# Reshaping a Minibinder Edge: Substitutions Against a Bacillota Phosphatase-Family Protein

The target is an endonuclease/exonuclease/phosphatase family protein from Bacillota.

Target sequence: MGIFAKDNVILKNNHWETYGLEWFISCNVNDKLNLLGIWGSGNYIEDIYVYLQIYKEKLRNLNNTLICGDFNSNSCWDKKHKRRNHSEVVKQLEDVNLYSCYHYKKKEMQGHESEPTFYMYRNKDKTYHIDYCFYDKENIKNLQVGKFKDWIHLSDHIPIVLDIKE

Starting binder sequence: GDRRIPVAEIDLDRRPRAPVPRLKPDIVVLFSPEFERRPSAAVRERARAAGRALFGPDPAGGPDIQALMPEPDPDLQ

All structures and effects here come from computation on modelled interfaces; none has been measured in an experiment.

## Gly1Ser with Asp2Arg

What happens when the binder's first residue becomes Ser and Asp2, at the start of its first strand, becomes Arg? Predicted affinity is higher, and this candidate becomes the current lead. Asp2 forms a salt bridge with the target's Lys141. Arg2 instead forms one with the target's Asp163, while still packing against Lys141. Ser1 keeps the backbone hydrogen bond that Gly1 makes to the target's Glu166. The new charge pairing may help, though the two substitutions are not separated.

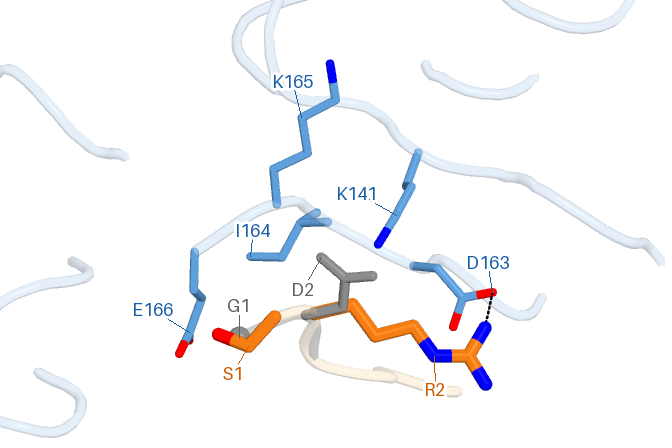
Close-up of Asp2Arg and Gly1Ser, with the old side chains gray, the new ones orange and target residues Lys141, Asp163, Ile164, Lys165 and Glu166 blue. Only one of the repeated predictions is pictured each time, with dashes for its possible hydrogen bonds; some don't hold up in repeat predictions, and the text doesn't count them.

## Arg2Asp with Pro19Arg

Does it matter if position 2 returns to Asp while Pro19, in a loop, becomes Arg? The pair is predicted to be neutral, so the current lead stays. Asp2 swaps the salt bridge with the target's Asp163 for one with the target's Lys141. Arg19 keeps Pro19's backbone hydrogen bond to the target's His153. With an acid and a base both in reach, this spot can plausibly satisfy either charge.

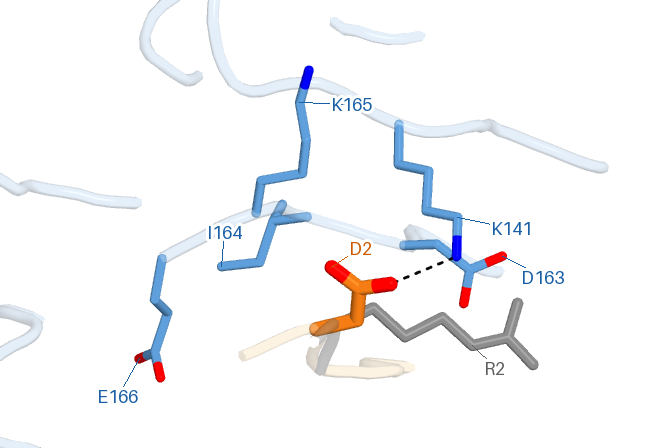
Close-up of Arg2Asp, with target residues Lys141, Asp163, Ile164, Lys165 and Glu166.

## Val7Gln with Leu30Met

How do two strand positions respond when Val7 becomes Gln and Leu30 becomes Met? Predicted affinity is far lower, and the candidate is dropped. In the current lead, Val7 packs against the target's Cys68 and Gly69, and Leu30 against its Phe4; both also pair backbone to backbone with the target. The model no longer places this candidate reliably, so there are no new contacts to compare. Polar Gln is probably a poor match for Val7's surroundings, but Leu30Met may share the blame.

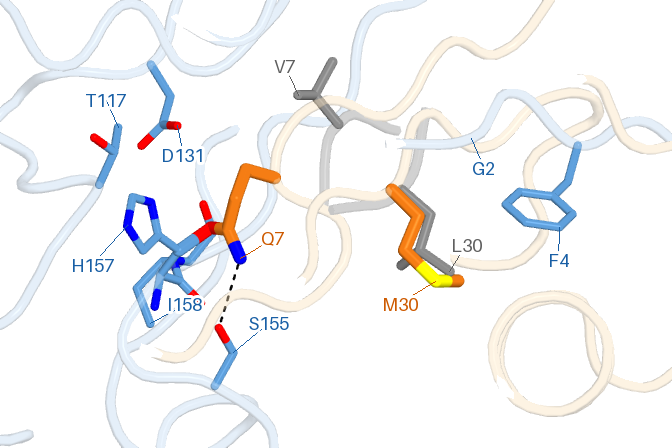
Close-up of Val7Gln and Leu30Met, with target residues Gly2, Phe4, Thr117, Asp131, Ser155, His157 and Ile158.

## Ile5Val with Val7Tyr

Can the first strand take a smaller side chain at position 5 and a large aromatic one at position 7? Together, Ile5Val and Val7Tyr are predicted to be strongly deleterious, and the lead is unchanged. Ile5 packs on the target's Leu66 and Ile164, and Val7 on its Cys68 and Gly69. Again the model gives no dependable placement. Tyr is much bulkier than Val, so crowding at position 7 is a reasonable suspicion, not a demonstrated cause.

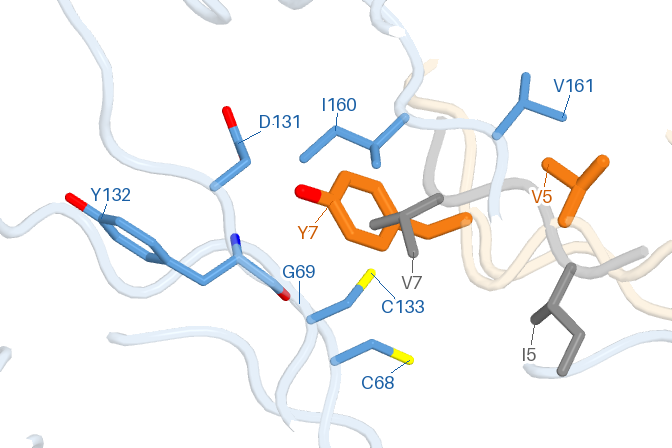
Close-up of Val7Tyr and Ile5Val, with target residues Cys68, Gly69, Asp131, Tyr132, Cys133, Ile160 and Val161.

## Arg3Leu with Ala47Leu

What if Arg3 in the first strand and Ala47 in the second helix both become Leu? This candidate is predicted to be beneficial and becomes the current lead, carrying both substitutions forward. Leu3 gives up Arg3's salt bridge with the target's Glu166, but keeps the backbone pairing with Ile164 and now packs on that residue too. Leu47 packs on the target's Met1, which Ala47 hardly reaches. Added greasy contact may outweigh the lost charge pair; which substitution contributes more is unknown.

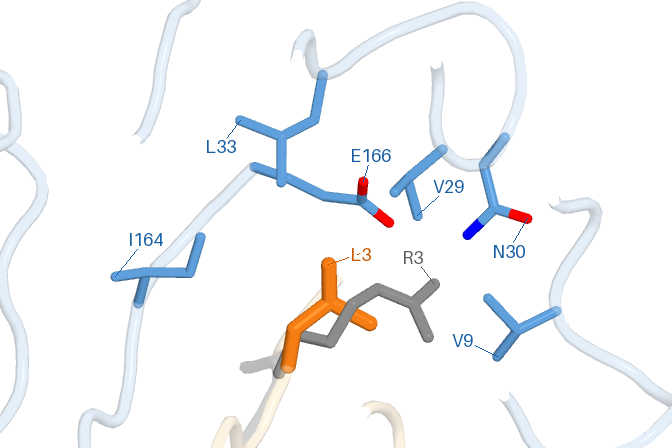
Close-up of Arg3Leu, with target residues Val9, Val29, Asn30, Leu33, Ile164 and Glu166.

## Leu3Arg with Leu23Ile

Suppose Arg returns at position 3 while Leu23, in a loop, becomes Ile. Is anything gained? Predicted affinity is lower, and the lead keeps Leu at both positions. Arg3 regains its salt bridge with the target's Glu166 but loses the packing on Ile164. Ile23 still packs on the target's Trp151 and adds Val161. The result fits the idea that position 3 favors a greasy side chain, although Leu23Ile could also contribute.

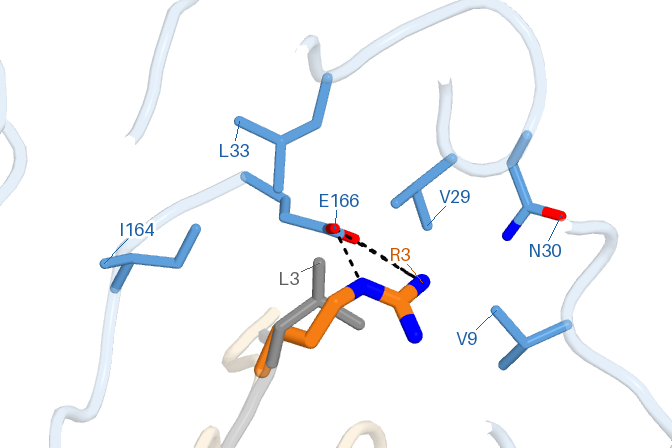
Close-up of Leu3Arg, with target residues Val9, Val29, Asn30, Leu33, Ile164 and Glu166.

## Met69Glu with Pro70Leu

Near the binder's C-terminal end, how do Met69Glu and Pro70Leu fare as a pair? They are predicted to be deleterious, and neither is kept. Met69 packs on the target's Phe4, whereas Glu69 makes only marginal contact there. Leu70 keeps Pro70's packing on the target's Trp23 and adds Met1, Ile25 and a backbone hydrogen bond to Met1. Since position 70 gains contacts, the charged Glu beside a greasy surface is the likelier weakness.

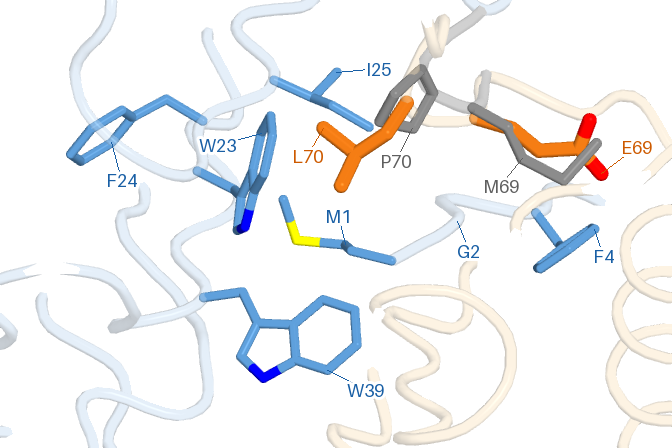
Close-up of Pro70Leu and Met69Glu, with target residues Met1, Gly2, Phe4, Trp23, Phe24, Ile25 and Trp39.

## Val20Met with Val28Phe

Do larger greasy side chains suit loop position 20 and position 28 in the second strand? For Val20Met and Val28Phe together, predicted affinity is far lower, so the lead stands. Met20 keeps its packing on the target's Leu154 but loses Trp151. Phe28 keeps the backbone pairing with the target's Phe4 and also packs on it. These modest changes do not explain so large a drop.

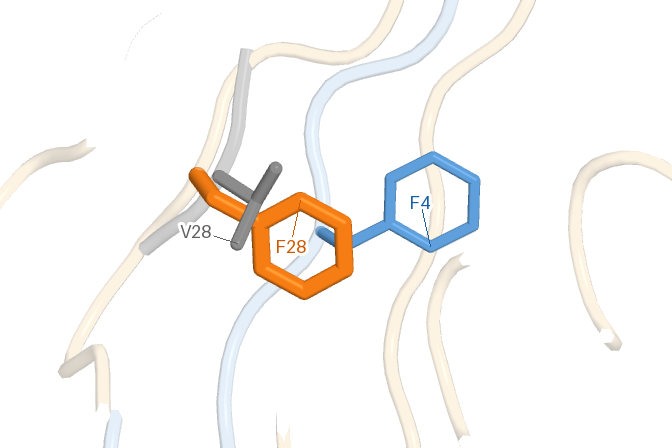
Close-up of Val28Phe, with target residue Phe4.

## Glu9Thr with Met69Glu

What does removing a negative charge at position 9 do when Met69Glu is made alongside it? The combination of Glu9Thr and Met69Glu is predicted to be deleterious, and the lead remains. Glu9 sits near the target's Asp70 and Asp156, which share its charge. Thr9 ends that repulsion and keeps the backbone hydrogen bond to Ser155 and the packing on His157. Glu69 again loses Met69's packing on the target's Phe4, which may offset any relief at position 9.

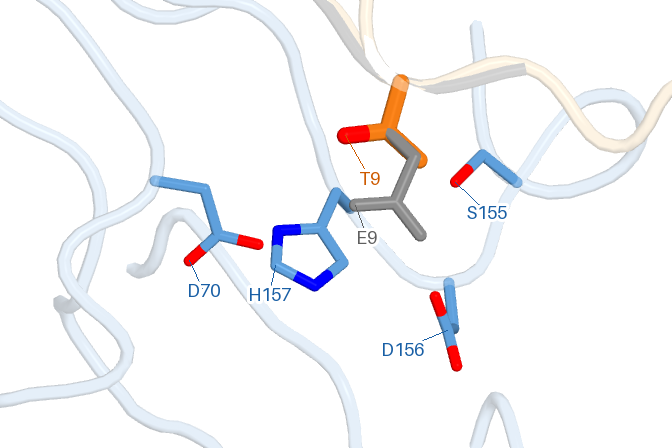
Close-up of Glu9Thr, with target residues Asp70, Ser155, Asp156 and His157.

## Ile5Ala with Ile27Met

How much do the exact shapes of two strand isoleucines matter, if Ile5 becomes Ala and Ile27 becomes Met? The predicted loss is large, and the current lead is retained. Ile5 packs on the target's Ile164 and pairs with the backbone of Leu162; Ile27 packs on the target's Val9 and Val29. The model offers no trustworthy placement for the new pair. Ala's small side chain probably leaves Ile5's space underfilled, but Ile27Met is not ruled out.

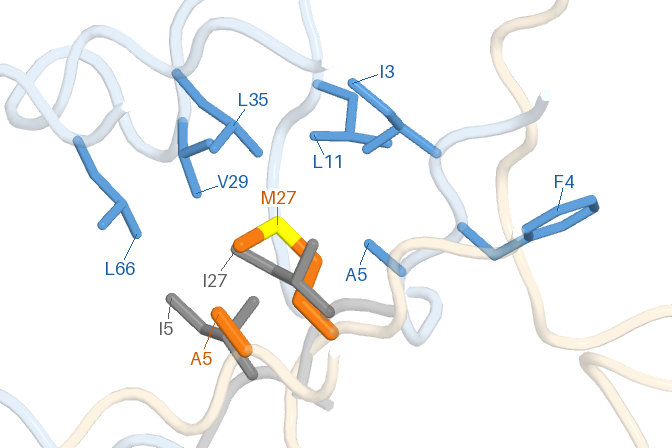
Close-up of Ile27Met and Ile5Ala, with target residues Ile3, Phe4, Ala5, Leu11, Val29, Leu35 and Leu66.

## Ala8Arg with Ile27His

Can the strands accept Arg in place of Ala8 and His in place of Ile27? This candidate is predicted to be markedly deleterious and goes no further. Ala8 has little contact with the target, only a light touch on Pro159, while Ile27 packs on the target's Val9 and Val29. With no reliable placement, the new contacts are unknown. Polar His is likely a poor partner for two valines, though bulky Arg8 may matter as well.

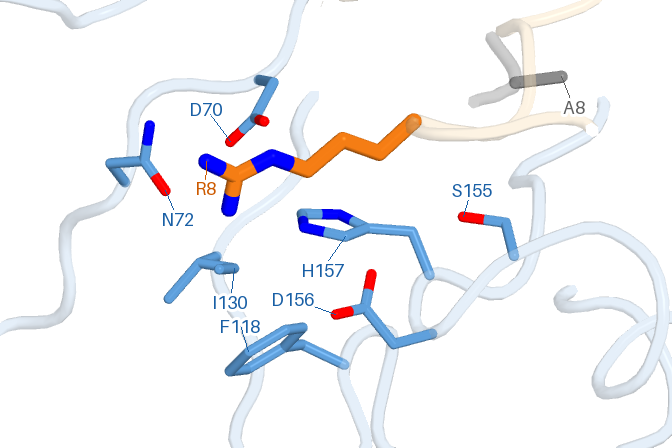
Close-up of Ala8Arg, laid onto the earlier design's pose, with target residues Asp70, Asn72, Phe118, Ile130, Ser155, Asp156 and His157.

## Leu54Lys with Phe55Asp

Will the second helix tolerate charges at two neighboring positions, through Leu54Lys and Phe55Asp? Predicted affinity falls sharply, and both original residues stay. Leu54 packs on the target's Trp151, and Phe55 on its Phe4, Ala5 and Lys6. The changed candidate has no dependable modelled placement. Swapping greasy side chains for charged ones likely forfeits this packing, but the pair cannot show which loss weighs more.

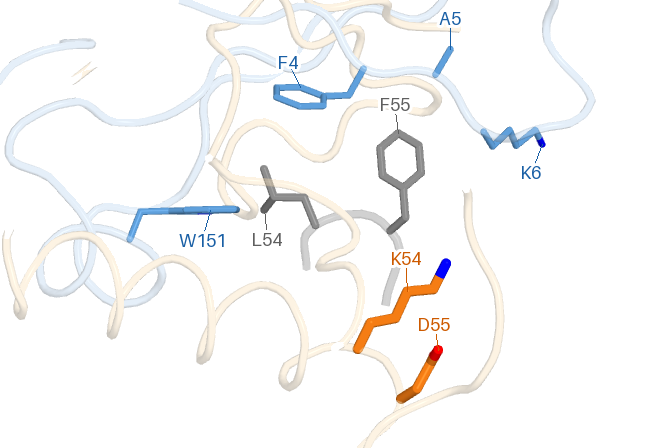
Close-up of Phe55Asp and Leu54Lys, laid onto the earlier design's pose, with target residues Phe4, Ala5, Lys6 and Trp151.

## Asp26Val with Gln66Thr

What follows when loop residue Asp26 becomes Val and Gln66, in the third strand, becomes Thr? The double substitution is predicted to be severely deleterious, leaving the lead in place. Asp26 forms a salt bridge with the target's Lys6. Gln66's side chain hydrogen-bonds to the backbone of the target's Lys6, Val9 and Leu11. No confident arrangement emerges for the new pair. Val cannot supply Asp26's charge, and shorter Thr may not replace Gln66's bonds.

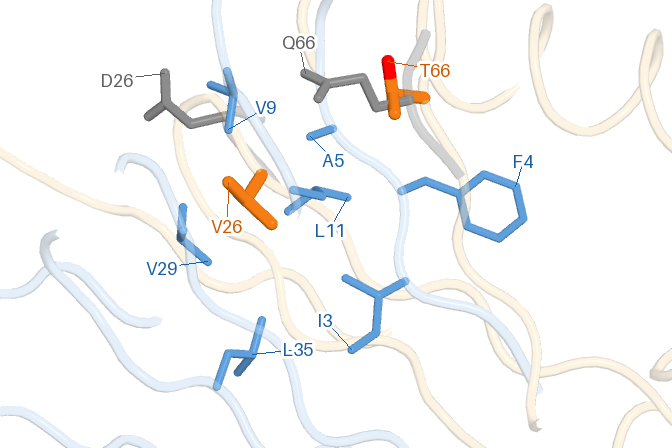
Close-up of Gln66Thr and Asp26Val, with target residues Ile3, Phe4, Ala5, Val9, Leu11, Val29 and Leu35.

## Phe31Tyr with Ala67Val

Does adding a hydroxyl at position 31 and a little bulk at position 67 change the picture? Phe31Tyr and Ala67Val are predicted to be neutral together, so the lead is not replaced. Tyr31 keeps the packing on the target's Met1, Ile38, Trp39 and Gly69, loses Asp70, and gains side-chain hydrogen bonds to the backbone of Ile38 and Cys68. Val67 still packs on the target's Phe4. Tyr keeps the aromatic ring, which may be why it is tolerated.

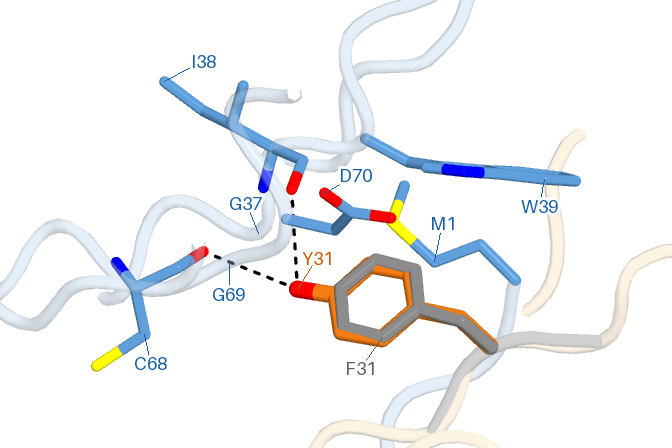
Close-up of Phe31Tyr, with target residues Met1, Gly37, Ile38, Trp39, Cys68, Gly69 and Asp70.

## Arg4Tyr with Arg14Gly

Can an aromatic residue stand in for Arg4 in the first strand while loop residue Arg14 becomes Gly? Predicted affinity is much lower, and the lead keeps both arginines. Tyr4 packs on the target's Trp151, Pro159 and Val161 but loses Arg4's salt bridge with Asp163. Gly14 loses contact with the target's Arg122. The backbone pairing of Ser1 and Leu3 with the target also shifts. Losing the charge pair at position 4 may contribute, but the effects are not separated.

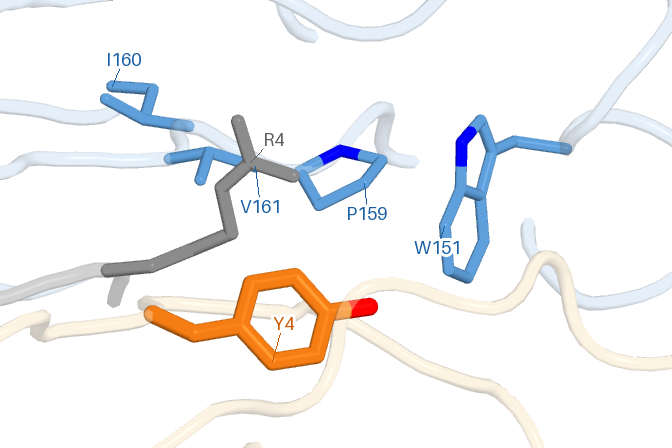
Close-up of Arg4Tyr, with the old binder laid onto the new pose and target residues Trp151, Pro159, Ile160 and Val161.

## Leu30Ala with Phe31Met

How does the second strand fare with less bulk at position 30 and no aromatic ring at position 31? Leu30Ala and Phe31Met are predicted to be deleterious, and neither is carried forward. Ala30 keeps the backbone pairing with the target's Gly2 and some packing on Phe4. Met31 still packs on the target's Met1, Trp39, Gly69 and Asp70 but loses Ile38. Reduced greasy surface is a plausible reason, shared between the two positions.

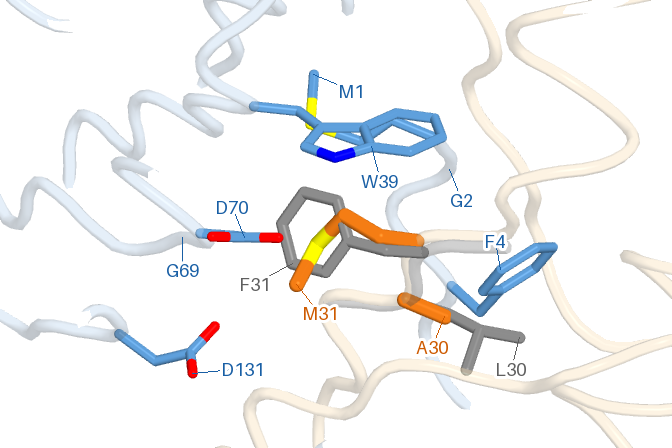
Close-up of Phe31Met and Leu30Ala, with target residues Met1, Gly2, Phe4, Trp39, Gly69, Asp70 and Asp131.

## Glu9Lys with Leu68Gln

If position 9 switches charge and Leu68, in the third strand, turns polar, where does the balance fall? Predicted affinity is lower for Glu9Lys with Leu68Gln, and the lead stays as it is. Lys9 gains a salt bridge with the target's Asp70. Gln68 keeps the backbone pairing with the target's Ile3 and the packing on Leu11 and Asn13, but loses Ile25 and Cys27. Polar Gln probably suits this greasy patch less well, enough to cancel any gain at position 9.

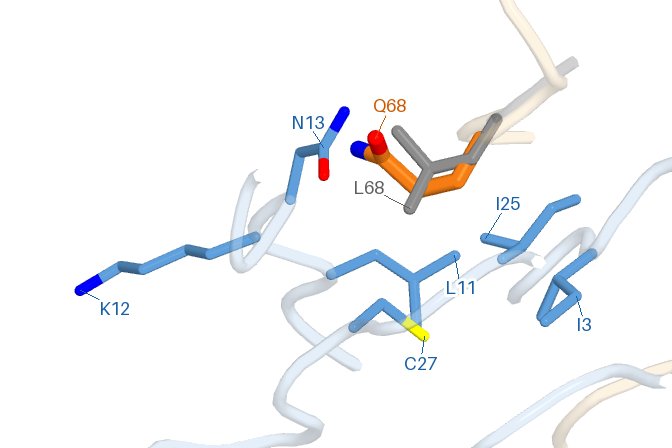
Close-up of Leu68Gln, with target residues Ile3, Leu11, Lys12, Asn13, Ile25 and Cys27.

## The Final Design

The overall best is the candidate carrying Gly1Ser, Asp2Arg, Arg3Leu and Ala47Leu. Its predicted affinity is far higher than the starting design's.

Final binder sequence: SRLRIPVAEIDLDRRPRAPVPRLKPDIVVLFSPEFERRPSAAVRERLRAAGRALFGPDPAGGPDIQALMPEPDPDLQ

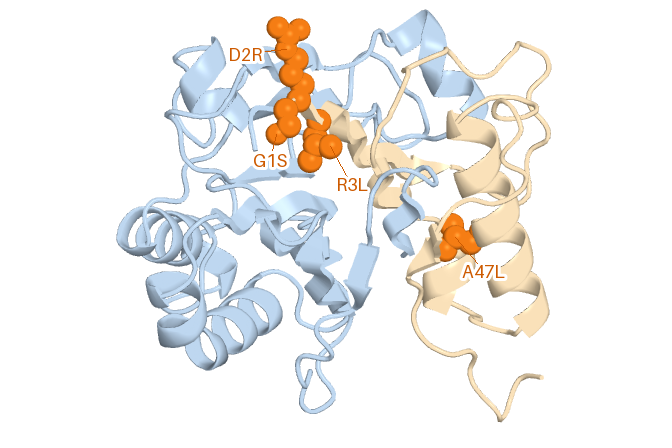
The whole final complex, with the target pale blue, the binder pale orange and the side chains that differ from the start shown as orange spheres.

## What This Target Wants from a Binder

The predictions favor a binder whose strands pair with the target's backbone while greasy side chains fill the space between. Ile5, Val7, Ile27, Leu30 and Leu68 carry much of this packing, and every substitution tried at them belongs to a losing pair. Position 31 appears to want an aromatic ring: Tyr is tolerated alongside Ala67Val, while Met appears only in a weaker pair. Leu54 and Phe55 are best left greasy, and Met69Glu is worth avoiding, having lowered predicted affinity with two different partners.

Charge helps where it has a partner. Position 2 accepts Arg or Asp, since the target offers both Asp163 and Lys141. Arg4 facing Asp163 and Asp26 facing Lys6 look worth keeping, as does Gln66 with its hydrogen bonds, though each was tested only in a pair. At position 3, Leu is favored over Arg in both comparisons, despite Arg's salt bridge with Glu166. Leu47 arrives with Leu3, so its own value remains open.

Position 9 is unresolved: Glu sits near like charges, yet Thr and Lys were tried only beside substitutions that may themselves be harmful. Testing such changes singly would show which of these lessons hold.